A protein surface that mixes oily side chains, charged ones and exposed backbone poses an awkward chemical problem. A binder has to cover the nonpolar parts while leaving no polar group buried without a partner. Our target, an RNA pseudouridine synthase from Spirochaetota, offers such a surface, built from strands, loops and part of a helix. All structures and outcomes here are computed predictions, and none comes from an assay.

The target sequence is: MKINYQLIFENDDFLVVNKMPGVLIIPDRFDPEIMTLQEMIEEKTGKPVFVVHRIDKNTSGLTVFAKNKKSHASLNKLFMEKDIQKTYLALVKGYFAHEHFEASYPLRELKSGKTIVDLKDGKEAVTSFSLLEKFRDYSLVQAEPKTGKMHQIRVHLSFMGTPILCDDLYGFKKPLLLSSLKKKNFKLQDEEEEKPLIARTALHAYKIAFHWKGKKDFSFEAPLPKDFKAVLTQLSKYNKEIF

The starting design, a 67-residue minibinder, is: MRKIISKLSEEKQKELGDKILEIIKKGLKKIKDSEDRALFISGAASVLFRLFPIHLHEKKVEELAKE

Predicted complex (target, then binder):
Amino acid sequence: MKINYQLIFENDDFLVVNKMPGVLIIPDRFDPEIMTLQEMIEEKTGKPVFVVHRIDKNTSGLTVFAKNKKSHASLNKLFMEKDIQKTYLALVKGYFAHEHFEASYPLRELKSGKTIVDLKDGKEAVTSFSLLEKFRDYSLVQAEPKTGKMHQIRVHLSFMGTPILCDDLYGFKKPLLLSSLKKKNFKLQDEEEEKPLIARTALHAYKIAFHWKGKKDFSFEAPLPKDFKAVLTQLSKYNKEIF
Amino acid sequence: MRKIISKLSEEKQKELGDKILEIIKKGLKKIKDSEDRALFISGAASVLFRLFPIHLHEKKVEELAKE
């Protein structure tokens, strides 16, 4: 039984889910038959929902849907005017050298579907980063995007020399294996392939907060997925920072 | 790499940055596809930003962006 999302909150205006990695929010350009998160929610509830923002297919975490046309317009305005606070967690490869750092690197989407830093023709893109935890060869980083450009956090971290672990476009695609962390003698009697700790972009949409209809503040948090937690546990054991 | 470079005088850091920029420009001449050129320039800018303080790489990065 595969779980594609977890309901976090619902009222008459909107719902908030914790999206699992590998789930699309909108149809894929190249394979439109793939069932989207919007369609999965509509199939389960029997009622329409409206997309107001998206996160990447292999990014996990908080996703908001509007439940009616009025809320759709209101939420679209909040996202367009950047009146929503978003917090992501990223596992990056390498030493993140800053306690705090604001990346202001303009971004341009290429025809290939990749995004690059383009200081000449890029559009403004700003992400605030904070170091949460150091390991020997990895870092846990908090990201707060102030703009919403395609692949923004992933490209900014890659440009800084600390790409997100297992990022298939902007980093090193290779899955993380426990044996790689132990640097060790493998059992020779087993022919089974080792299951990776994580094999997708290690990025999680952790918190979202906004002021709704001038009167009420909402704040939501998505628990870390199993793969993300497993990596943190194993890094704490086998990849401790050396002093 | 930055640790080694930061120990150099500012004059030597500028000289190294100029040499790196010349190597980048030479490599860029071999690339014709416009998106491949943009991708190469993005990567080169990343190297300059990571290795040098902003006052030493800003003009070099601007020069590269005009290519």

The binder begins by meeting the target mainly through helix 3. Its A45, S46 and F49 gather around target F159, its S42 hydrogen-bonds to the backbone of target V117, and its E35 reaches target L110, K111 and S112. Each step makes substitutions in the baseline, the best design so far, and is compared with it.

## Step 1: L39→I/K66→M

As a variant of the starting design, L39→I/K66→M is predicted to be a stronger binder. On helix 3, L39 only grazes target I116, whereas isoleucine settles against target L110. Position 66, on helix 4, makes no lasting contact before or after, and binder E35 loses its packing against target K111. The new nonpolar contact is a plausible source of the gain, but the substitutions are not tested separately. Both carry forward.

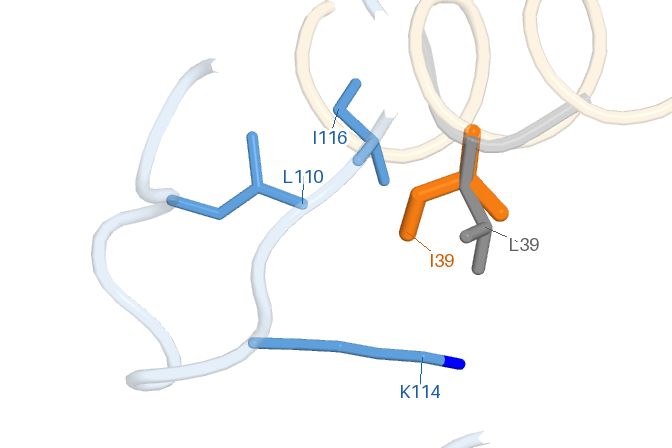
L39→I near target L110, K114 and I116, with the old side chain gray, the new one orange and target residues blue. Only one of the repeated predictions is pictured each time, with dashes for its possible hydrogen bonds; a bond that most other predictions lack is treated as absent in the text.

## Step 2: S42→I

S42→I yields a binder expected to grip the target far less firmly than the baseline. Serine, on helix 3, lies against target I116 and hydrogen-bonds to the V117 backbone. With isoleucine, the binder cannot be placed reliably. A branched hydrocarbon may fit poorly beside that polar backbone, and it offers no side-chain hydrogen bond. Serine stays.

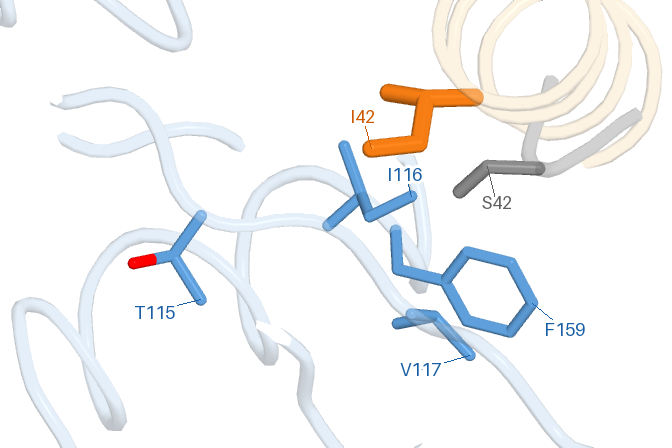
S42→I with target T115, I116, V117 and F159.

## Step 3: I39→V

Our model suggests that I39→V enhances recognition of the target. Valine gives up close packing with target L110 and only brushes L110 and I116, while binder I54 gains contact with target Y105. Less local contact does not itself explain the gain, though a shorter side chain may let the binder seat better elsewhere. V39 joins the baseline.

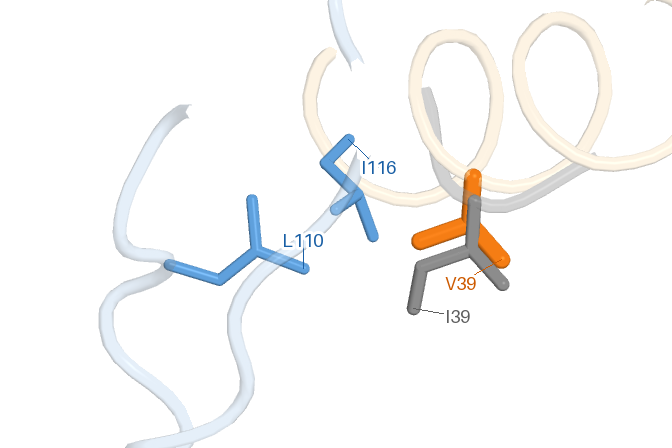
I39→V with target L110 and I116.

## Step 4: A45→K

Upon A45→K, the complex is predicted to form much less readily. The alanine methyl on helix 3 rests against target F159, and the lysine variant has no dependable placement. A long, charged side chain probably suits this nonpolar spot badly, so alanine remains.

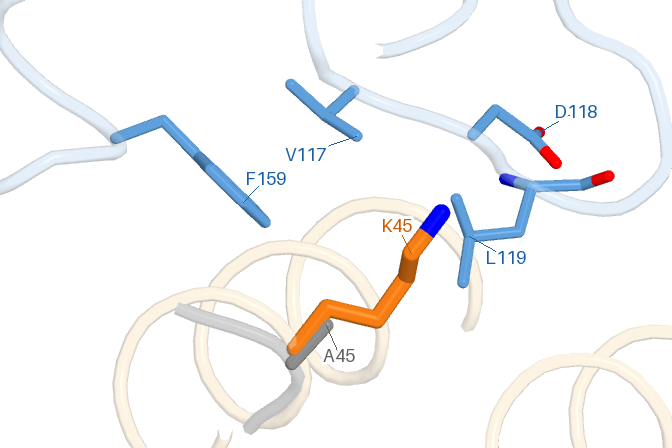
A45→K, with the variant laid onto the earlier design's pose, near target V117, D118, L119 and F159.

## Step 5: R50→S

The R50→S variant is a stronger binder than the baseline in the prediction. Arginine, on helix 3, lies across target M160 and G161, while serine touches just G161, and the binder shifts. Binder E35 trades its hydrogen bond to the target K111 backbone for packing and a salt bridge with target R108, and binder A38 meets target D118. Binder S42 loses its contacts with target I116 and V117. Removing the bulky arginine may permit a better overall fit. S50 carries forward.

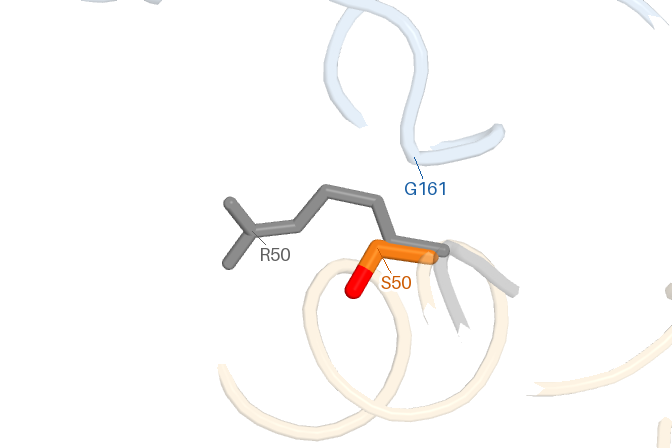
R50→S beside target G161, with the old binder laid onto the new pose.

## Step 6: R2→A/A38→D

R2→A/A38→D gives a binder with a far weaker predicted grip. Position 2, on helix 1, loses its faint contact with target Y95. On helix 3, A38 sits against target D118, whereas aspartate forms a salt bridge with target R108. The binder shifts and gains hydrogen bonds, but its E35 loses R108 and its V39 loses target I116.

The new acid may compete with E35 or be repelled by D118, although R2→A could also contribute. A new salt bridge is no guarantee of a better interface, and neither substitution is kept.

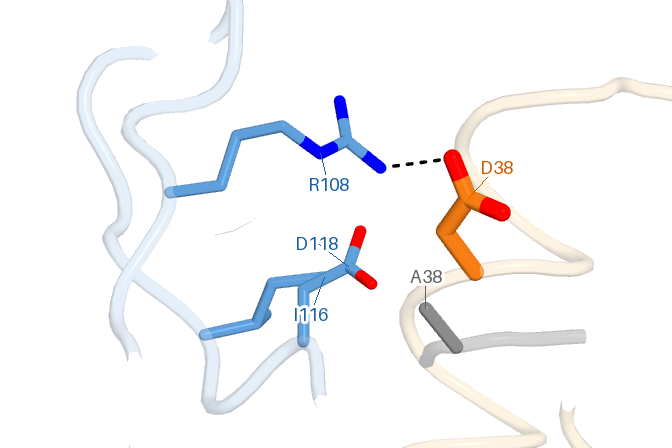
A38→D with target R108, I116 and D118.

## Step 7: A65→G

The model suggests that A65→G has little effect on recognition. Alanine, on helix 4, leans on target L119, while glycine merely skims L119 and K120. Elsewhere, binder S42 recovers its hydrogen bond to target V117, binder I54 reaches target H98, and binder S46 loses packing with target F159. These changes may roughly cancel. The baseline keeps alanine.

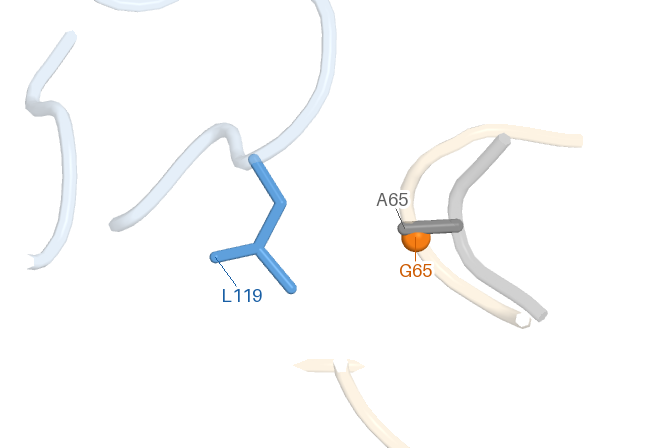
A65→G beside target L119.

## Step 8: A45→V

With A45→V, the complex is expected to form about as readily. Valine meets target F159 just as alanine does, although binder S46 loses a hydrogen bond to the target S158 backbone and binder E58 lets go of target Y105. Taken with the lysine result, this suggests that position 45 accepts compact nonpolar side chains. A45 stays.

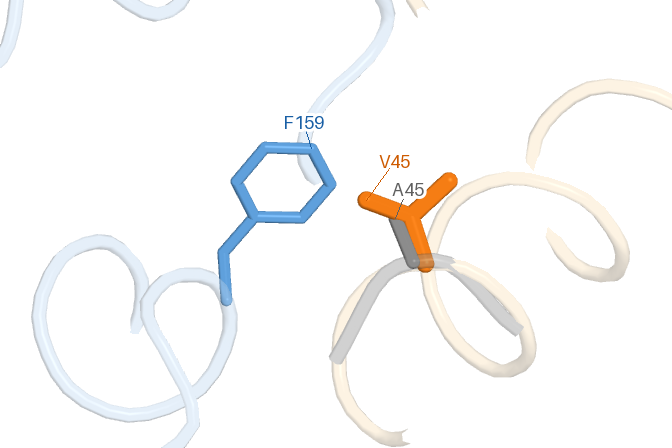
A45→V beside target F159.

## Step 9: E62→I/A65→G/M66→K/E67→Q

As a variant of the baseline, E62→I/A65→G/M66→K/E67→Q is predicted to be a stronger binder. These substitutions lie on helix 4 and the tail after it. I62 adds a light touch on target Y105 to the glutamate's slight contact with L119. G65 and K66 give up closer packing with target L119 and K120, respectively, and Q67 skims K120 as E67 does.

As in step 7, binder S42 regains target V117, I54 meets H98, and S46 loses F159. Here S42 also lies against F159. Glycine alone makes little difference, so the gain presumably needs one or more of the other substitutions. All four carry forward.

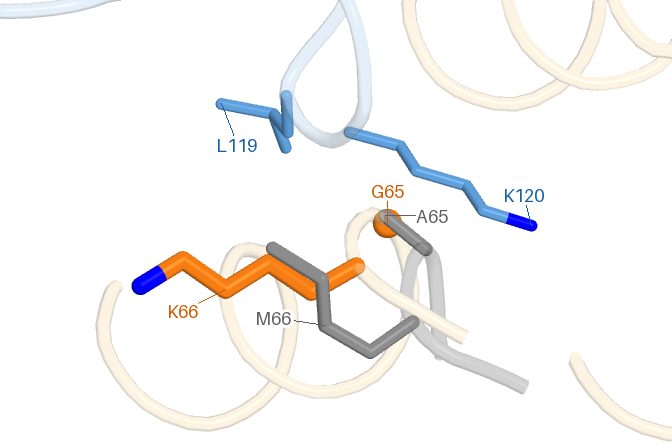
M66→K and A65→G with target L119 and K120.

## Step 10: F49→K

F49→K yields a binder that, by prediction, holds the target far less firmly. The phenylalanine ring on helix 3 covers target F159 and M160, and with lysine the model finds no trustworthy arrangement. Replacing a broad nonpolar face with a flexible, charged chain likely undermines this patch. F49 is retained.

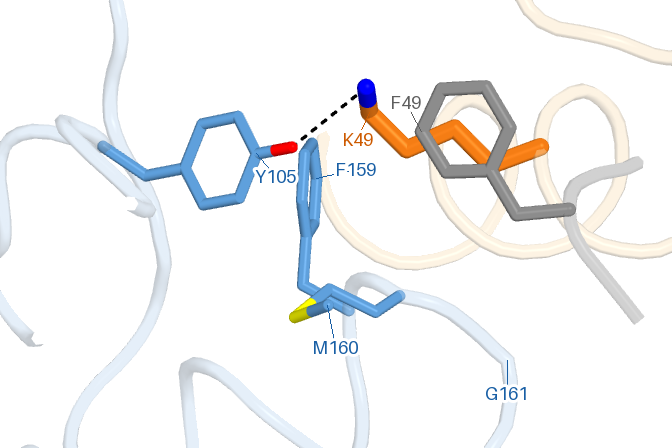
F49→K with target Y105, F159, M160 and G161.

## Step 11: K32→P/S42→Q/E58→A/G65→A

Our model suggests that K32→P/S42→Q/E58→A/G65→A severely hinders recognition. Loop position 32 stays clear of the target. Q42 preserves serine's contacts with target V117 and F159 and adds I116, while A65 restores packing with target L119. On helix 4, however, A58 loses the hydrogen bond and packing that glutamate makes with target Y105. Binder A38 and I54 also part from target D118 and H98.

The loss of Y105 is one candidate cause, and a loop stiffened by proline is another, but this step cannot separate them. The baseline stands.

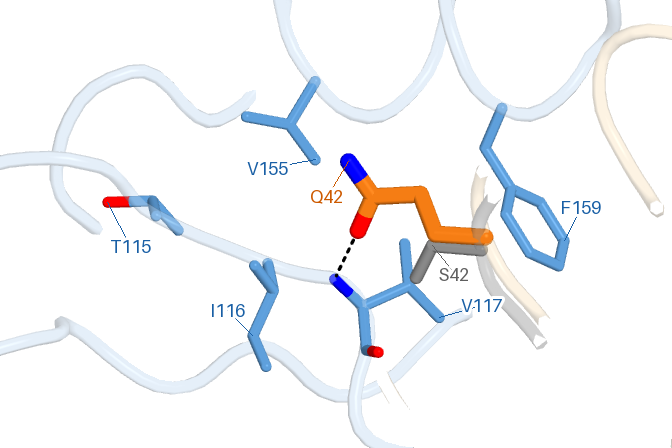
S42→Q with target T115, I116, V117, V155 and F159.

## Step 12: S42→Q

Upon S42→Q alone, the modelled complex forms about as readily. Glutamine again keeps the hydrogen bond to target V117 and the contact with F159, and adds I116. It therefore cannot by itself account for step 11. Since glutamine is tolerated where isoleucine, in an earlier baseline, is not, polarity or an unbranched base seems to matter more than small size. Serine remains.

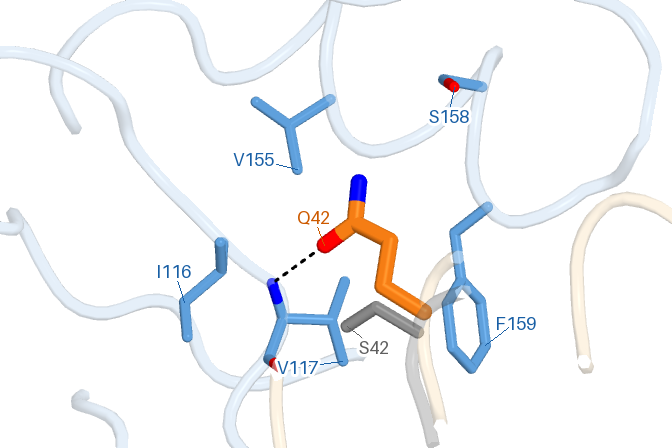
S42→Q with target I116, V117, V155, S158 and F159.

## Step 13: E58→R

The E58→R variant is computed to be a weaker binder. Arginine abandons glutamate's hydrogen bond and packing with target Y105 and lies against target F101 instead, while binder S42 loses target F159. Glutamate's length and ability to accept hydrogen bonds may suit the tyrosine better. E58 stays.

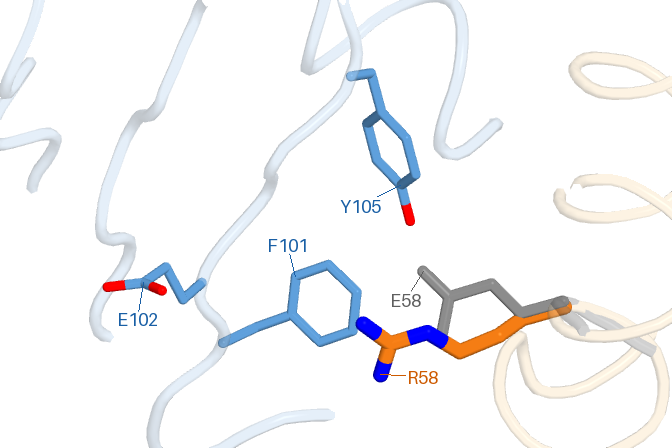
E58→R with target F101, E102 and Y105.

## Step 14: R2→Y

R2→Y gives a binder expected to grip about as firmly as the baseline. Both side chains rest against target Y95, suggesting that either flat group can serve at this edge of the interface. The substitution is not adopted.

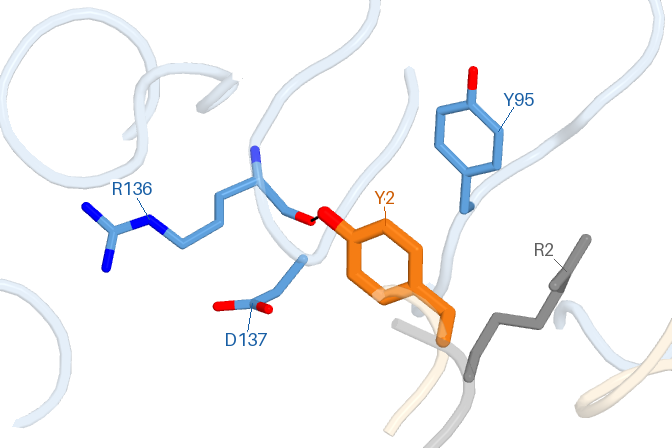
R2→Y with target Y95, R136 and D137.

## Step 15: E35→I/E58→Y

The model suggests that E35→I/E58→Y hinders recognition. I35 lies against target R108 and L110, as glutamate does. Y58 keeps the hydrogen bond and packing with target Y105 and adds F101, and binder I62 draws closer to target Y105 and L119. These richer contacts do not explain the decline. Losing an acid near R108 could matter, as could the bulk of tyrosine, but neither is isolated. Both glutamates stay.

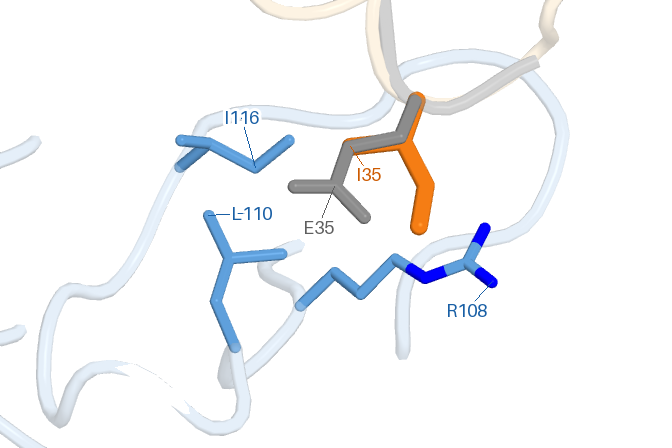
E35→I with target R108, L110 and I116.

## What the target asks of a binder

The best design is the one from step 9. It carries L39→V/R50→S/E62→I/A65→G/E67→Q, with position 66 back to lysine. Its interface is modelled with confidence, and its predicted binding is far better than that of the starting design.

Its sequence is: MRKIISKLSEEKQKELGDKILEIIKKGLKKIKDSEDRAVFISGAASVLFSLFPIHLHEKKVIELGKQ

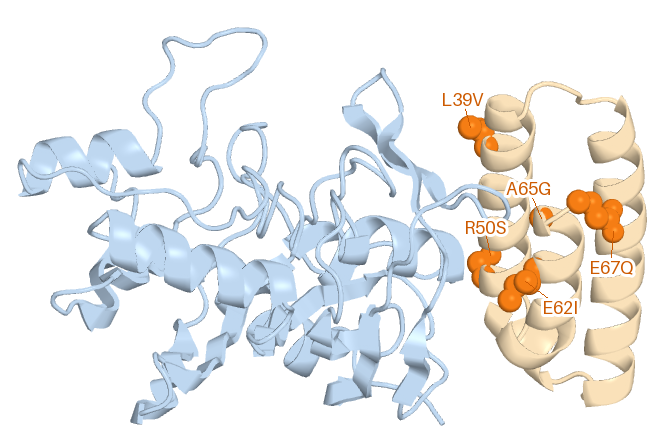
The final complex, with the target pale blue, the binder pale orange and side chains that differ from the start as orange spheres.

The predictions favor nonpolar cover for target F159 and M160, supplied by a compact residue at binder position 45 and phenylalanine at 49. Binder I54 extends this cover toward target H98 and F101. Nearby, they favor modest side chains, with valine at 39 against target I116 and serine at 50 beside target G161.

Among the polar contacts, they favor serine or glutamine at binder position 42, facing the target V117 backbone, and glutamate at 58 for target Y105. Binder S46 also bonds to the target S158 backbone, though it is never varied. Keeping E35 near target R108 and A38 beside target D118 looks prudent, on the evidence of combined substitutions only.

The predictions argue against lysine at binder positions 45 and 49, isoleucine at 42 and arginine at 58. Extra contacts alone are a poor guide here, since trimming a side chain can improve predicted binding where enlarging one does not.